The target is a peptidyl-prolyl cis-trans isomerase from Pseudomonadota, or possibly one domain of it. Its binding site consists mostly of loops, including an arginine-bearing segment and a proline-rich stretch, with aromatic side chains also contributed by strands and a helix.

Target sequence: MRRRSLLLLLALLAPLAASAQDRVQQFTIIDDRVGDGFVALEGMHAAVTYTGWVYDADAPDHKGRQFDASMDPDNPFVFRIGTRRVIRGWNMGLPGMRIGGKRTLLLPPEDAYGAEGAPPMIPPYASLIFEIELHGLEQR

The binder is a nanobody with this starting sequence: QVQLQESGGGLVQPGGSLRLSCAASGDVDSIIVIGWYRQSPGKQRELVATILFNGKKYHVYSVKGRFTISRENAKNAWYLQMNSLKPEDTGVYYCHAFDSDLESSWGQGTQVTVSS

The predicted pose of the binder on its target:
Amino acid sequence: MRRRSLLLLLALLAPLAASAQDRVQQFTIIDDRVGDGFVALEGMHAAVTYTGWVYDADAPDHKGRQFDASMDPDNPFVFRIGTRRVIRGWNMGLPGMRIGGKRTLLLPPEDAYGAEGAPPMIPPYASLIFEIELHGLEQR
Amino acid sequence: QVQLQESGGGLVQPGGSLRLSCAASGDVDSIIVIGWYRQSPGKQRELVATILFNGKKYHVYSVKGRFTISRENAKNAWYLQMNSLKPEDTGVYYCHAFDSDLESSWGQGTQVTVSS
């Protein structure tokens, strides 16, 4: 009897932990595919394709509204790893990728657009999910 | 901190065009979002258009097809091309910058008046 009541209390506590997942709690890298090519390092120019979603705890895979995509590998987005012209989570998430690799990045707001967001696409305090594929690297 | 200066406002007839410019100085290499906002008489400041660090653009419905936000990285300048202007577009237009340190900056604004 006491153990059944304790198990029910533990089950009820699990939903409270799930409700605390309204945001990404910490920056997270998931290697969806490890590439075979050269490794990305700070200072290199990375050529990427990507898709970005607003995090939504209630959505499949937590992928809420898609706010951006650059999916043409013949016209990738190029940035220097470490540039201040991208959100912080990209500079944290690209090092260690290899060409041909794919990563999912889970970004808390502080590594994305913070309290301001980028209205209307990205709400205030939004956590983001990116899927990023690395197609090329250049030094300089 | 980033400093912003708008220019290009003025008086124009309905159906006319204006091009607003936003020149940035200071820590310009940190800018990740530029927005154009406007404030019409008696109303609150409202978003008009946004451009993200990768060039993704958004225009609010009331200006879509008439206004175009753009960027010229070599000059640290952003633009709002405004075509087919209407009296409802009258207001003070503000440039807004958001940077990778999560700080925002506003320009002083430029007046746009659409009147016959």

Both chains are numbered sequentially, without an antibody numbering scheme, and all changes are in the binder. The structures and binding outcomes described here all come from computation, and none has been measured.

The first variant, S100T, alters a CDR3 serine that hydrogen-bonds to the backbone of target Arg84. Computed binding goes down, and the starting design stays. Threonine only grazes the target's Arg84 and Val86, which suggests that its extra methyl group keeps the hydroxyl from reaching the backbone.

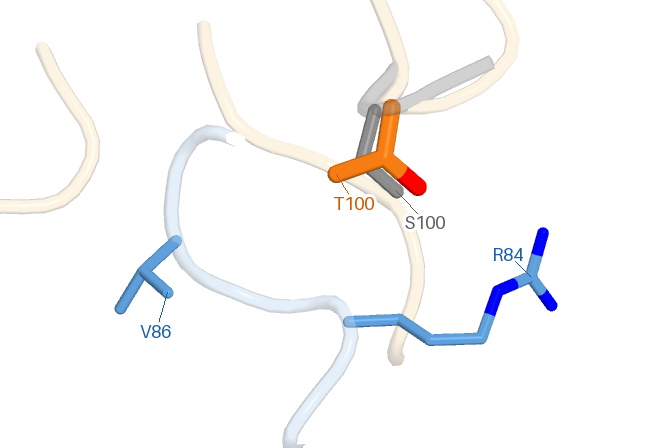
S100T beside target Arg84 and Val86, with the old side chain in gray, the new one in orange and target residues in blue. Here and below, any dashes link polar atoms that lie close in one sampled model; the description keeps to bonds found in a majority of the models.

S100L replaces the same hydrogen-bonding serine with leucine. The predicted loss is large, and serine is retained. The complex cannot be modelled reliably, but leucine has no hydroxyl and is plausibly too bulky this close to the target's backbone.

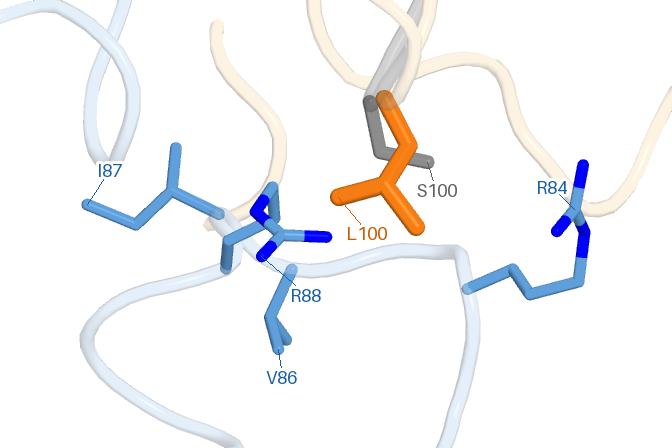
S100L with target Arg84, Val86, Ile87 and Arg88.

In CDR1, S30T changes a serine that rests against target Arg84. Computed binding is essentially unchanged, and the change is not kept. Threonine makes the same contact, so the methyl group appears to fit without adding anything.

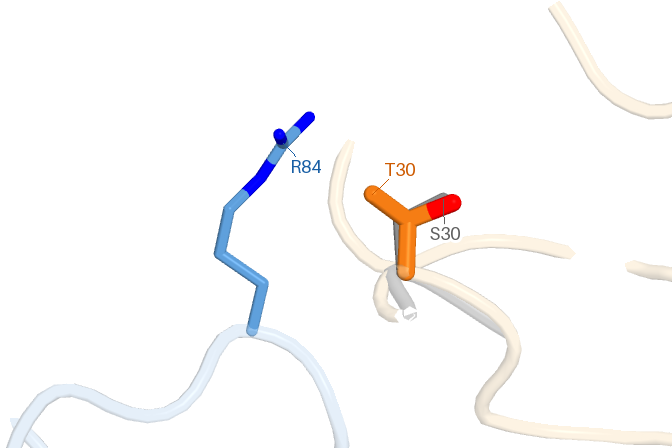
S30T next to target Arg84.

T50L changes a CDR2 threonine that hydrogen-bonds to the backbone of target Pro119 and touches target Met121. This variant is predicted to bind better and becomes the best design so far. Leucine lies against the target's Ala118 and Met121, where nonpolar contact may be worth more than the lost hydrogen bond. A wider adjustment could also contribute, since binder His96 gains a hydrogen bond to target Glu116 while binder Leu47 leaves target Pro120.

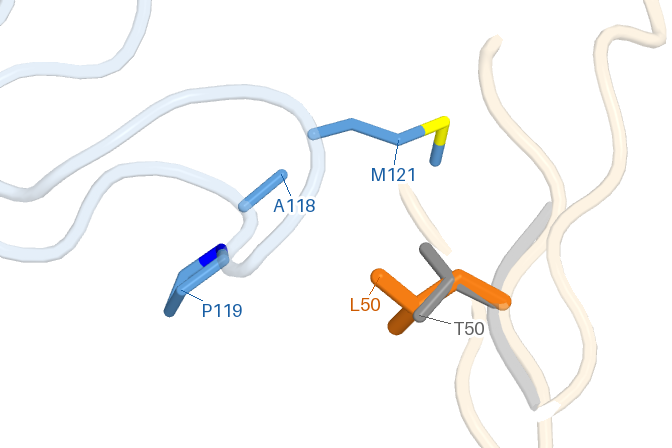
T50L with target Ala118, Pro119 and Met121.

F98L/S104G alters CDR3, where Phe98 contacts the target's Tyr113 and Glu116 and Ser104 hydrogen-bonds to that glutamate. Together the changes are expected to enhance affinity, and both are carried forward. Leucine keeps the partners of phenylalanine, whereas glycine hardly reaches the glutamate. These contacts do not explain the gain, and neither change can be credited alone.

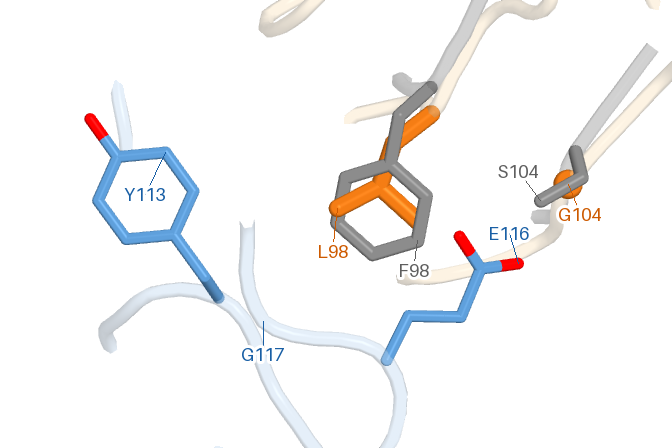
F98L/S104G with target Tyr113, Glu116 and Gly117.

L102G removes a CDR3 side chain that lies across the target's Glu110, Tyr113 and Gly114. The result is a predicted loss, so leucine stays. Glycine makes no lasting contact, and the cost probably reflects lost packing and perhaps a more flexible loop.

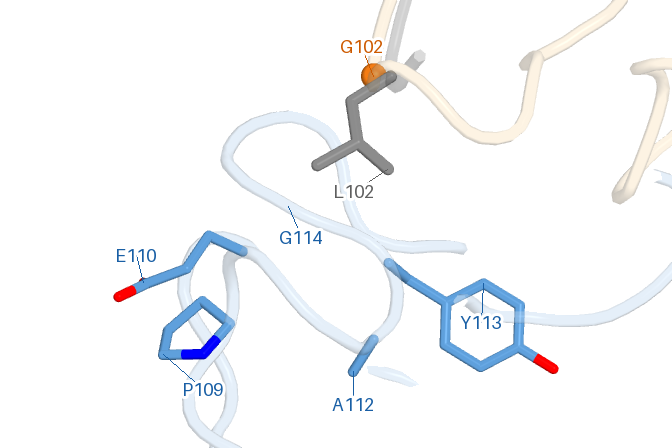
L102G beside target Glu110, Tyr113 and Gly114.

S100G/L102G removes that leucine again, along with the serine that bonds to the backbone of target Arg84. Computed binding goes down sharply against the best design so far, and the pair is dropped. Binder Gly100 merely brushes target Arg88, as binder Gly102 does target Glu116. Because the loss exceeds that of L102G alone, the serine appears to make its own contribution.

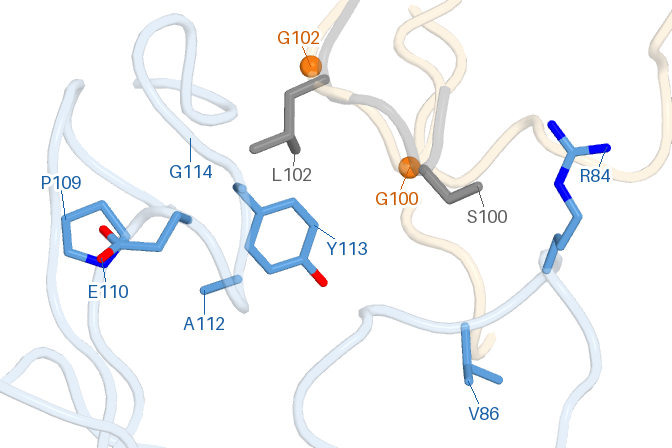
S100G/L102G with target Arg84, Val86, Glu110, Tyr113 and Gly114.

L102I puts an isomer in place of the leucine that covers the target's Glu110, Tyr113 and Gly114. It is predicted to weaken binding and is set aside. Isoleucine reaches the tyrosine and glycine but misses the glutamate, and binder Asp101 loses its salt bridge to target Arg84. Shape seems to matter here as well as hydrophobicity, with branching nearer the backbone giving a poorer fit.

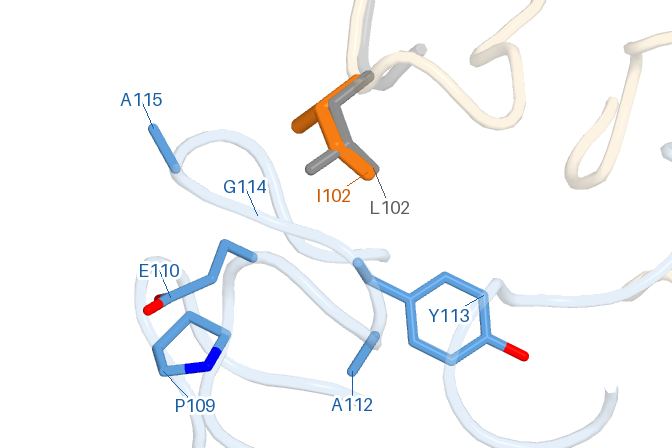
L102I near target Glu110, Tyr113 and Gly114.

D101E/G104T lengthens the CDR3 aspartate paired with target Arg84 and replaces the glycine that skims target Glu116. Predicted binding stays about level, and neither change is adopted. The new glutamate has no stable partner, while the binder's Thr104 and His96 settle against target Glu116. Either these effects offset each other or none matters much.

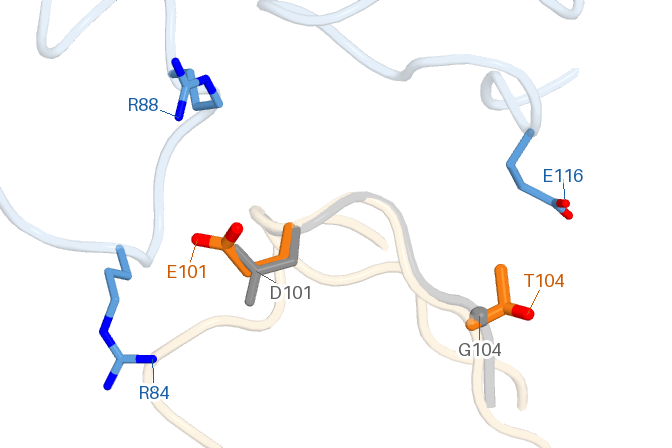
D101E/G104T with target Arg84, Arg88 and Glu116.

D27N neutralizes a CDR1 aspartate that also forms a salt bridge with target Arg84. There is no clear change in computed binding, and aspartate remains. Asparagine makes only faint contact with the arginine, so the bridge seems to be worth little, as is common for charge pairs exposed to water.

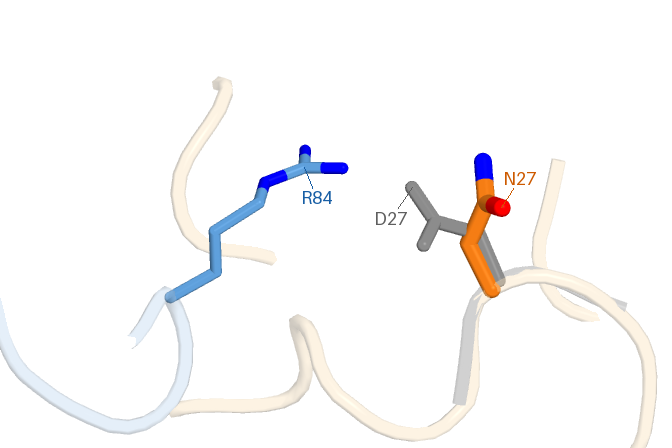
D27N beside target Arg84.

L50Y/Y58R changes the CDR2 residues facing the proline-rich loop, where the leucine touches target Ala118 and Met121 and the tyrosine touches target Pro120 and Met121. The variant is predicted to bind far worse and is discarded. The binder's new Tyr50 hydrogen-bonds to the backbone of target Ala118 and contacts target Ala118, Pro119 and Met121, while the arginine keeps its predecessor's partners. Binder Val33, however, loses contact with target Ala118. The larger ring may displace the loop, or a charge may suit this nonpolar surface poorly, but the two changes cannot be separated.

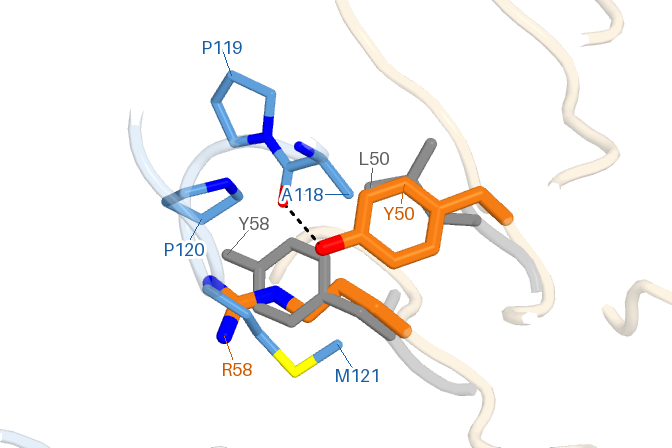
L50Y/Y58R along target Ala118, Pro119, Pro120 and Met121.

F53A truncates a CDR2 phenylalanine seated among the target's Phe77, Val86, Ile87, Trp90 and Tyr113. This is expected to reduce affinity greatly, so phenylalanine is retained. Alanine has only a glancing contact with target Arg85, and the binder's Leu52 and Asn54 lose their packing against target Phe67 and Tyr50, respectively. The ring probably both fills a hydrophobic pocket and holds its neighbors in place.

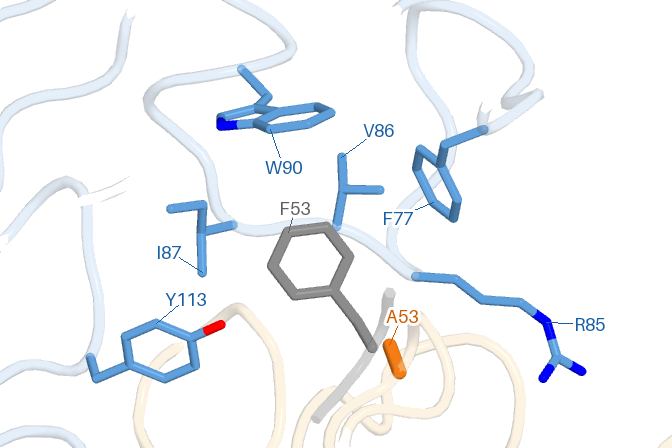
F53A among target Phe77, Val86, Ile87, Trp90 and Tyr113.

N54T changes the adjacent asparagine, which hydrogen-bonds to the target's Tyr50 and Asp68 and leans on its Tyr50 and Phe77. Computed binding goes up, making this the best design so far. Threonine keeps the hydrogen bonds and the tyrosine contact but no longer touches the phenylalanine. The contacts offer no clear explanation, although a less flexible side chain may form the same bonds at lower cost.

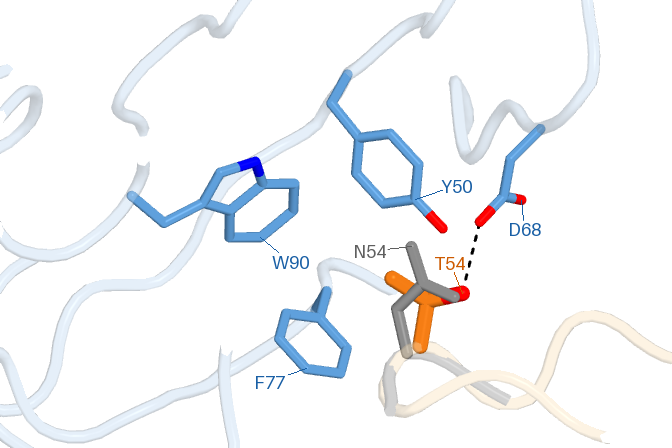
N54T with target Tyr50, Asp68, Phe77 and Trp90.

D27E/T54F extends the aspartate paired with target Arg84 and replaces the threonine bonded to target Tyr50 and Asp68. The pair is predicted to bind worse and is not kept. Glutamate preserves the salt bridge, while phenylalanine trades the hydrogen bonds for contact with the target's Tyr50, Phe67, Trp90 and Phe130. Binder Leu52 loses target Phe67, and binder Ser100 gains a hydrogen bond to target Arg84. Leaving the target's polar groups unpaired is a plausible cause, though neither change is tested alone.

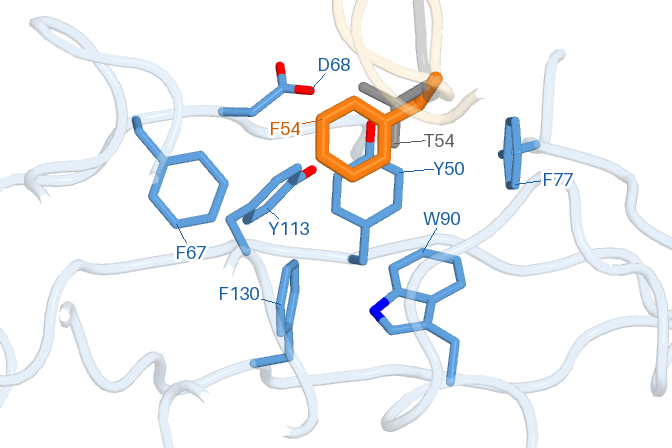
The T54F change of D27E/T54F, with target Tyr50, Phe67, Asp68, Trp90 and Phe130.

I31F/D101G enlarges a CDR1 residue in marginal contact with target Arg84 and Arg85, and removes the CDR3 aspartate that pairs with target Arg84. Computed binding holds steady, and the changes are left behind. Phenylalanine just reaches target Arg85, and glycine has no persistent contact. Binder Ile32 gains contact with target Ile87, and binder Leu52 with target Tyr113 and Ile122, while binder Asp29 loses a backbone hydrogen bond to target Arg85. The salt bridge again looks dispensable, although compensation is possible.

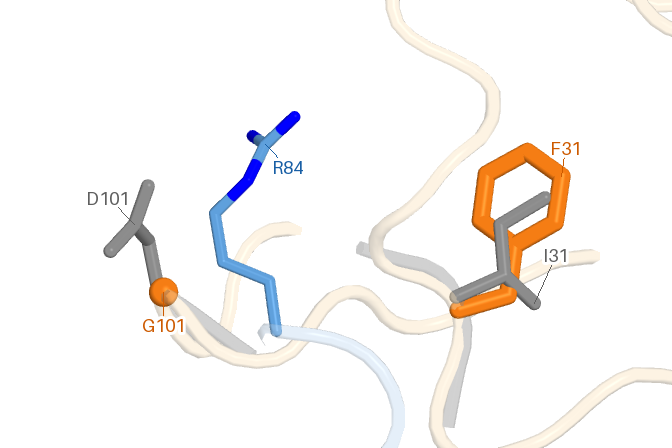
I31F/D101G near target Arg84.

L50P/L52G replaces two CDR2 leucines, the first touching target Ala118 and Met121 and the second target Phe67 and Met121. A large predicted loss follows, and both leucines stay. No dependable binding arrangement emerges. Lost nonpolar surface, distortion of the backbone by proline and glycine, or both could be responsible.

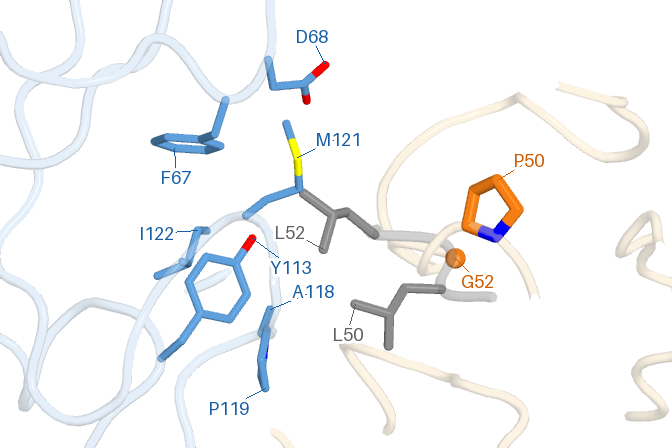
L50P/L52G with target Phe67, Ala118, Met121 and nearby residues.

D29G changes a CDR1 aspartate that engages target Arg85 through a salt bridge and a hydrogen bond between backbones. The variant is predicted to bind about equally well and is not adopted. Glycine keeps the backbone bond, which needs no side chain, so the charge appears to add little.

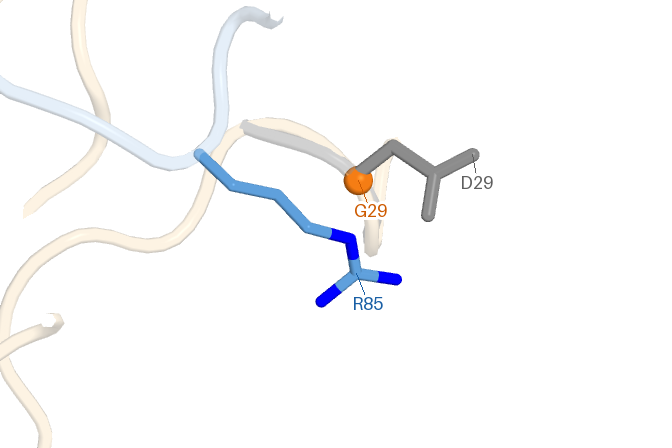
D29G beside target Arg85.

The best design overall carries T50L/N54T/F98L/S104G. It is predicted to bind far better than the starting nanobody, and its interface is modelled with confidence.

Final sequence: QVQLQESGGGLVQPGGSLRLSCAASGDVDSIIVIGWYRQSPGKQRELVALILFTGKKYHVYSVKGRFTISRENAKNAWYLQMNSLKPEDTGVYYCHALDSDLEGSWGQGTQVTVSS

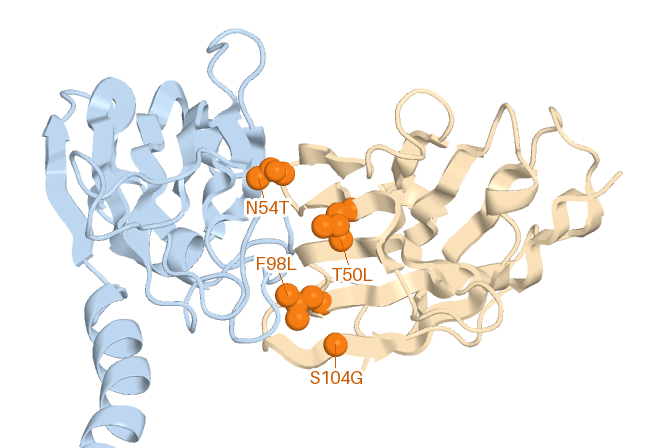
The whole final complex, with the target in pale blue, the binder in pale orange and the side chains that differ from the start as orange spheres.

Against this target, the predictions favor a hydrophobic CDR2 with a few compact polar contacts. Binder Phe53 fills the pocket lined by target Phe77, Trp90 and Tyr113, while the binder's Leu50, Leu52 and Tyr58 gather around target Met121. At binder position 54, threonine is the preferred partner among those tried for target Tyr50 and Asp68. In CDR3, the predictions favor a small hydrogen-bonding serine at 100, leucine at 102, and Leu98 together with Gly104.

The binder's salt bridges from positions 27, 29 and 101 each appear less important to computed binding. The changes to avoid are stripping away the ring at 53, enlarging Ser100, and removing or reshaping Leu102. The combinations L50Y/Y58R, L50P/L52G and D27E/T54F are also disfavored, and the two that introduce aromatic rings show that added contacts need not strengthen predicted binding.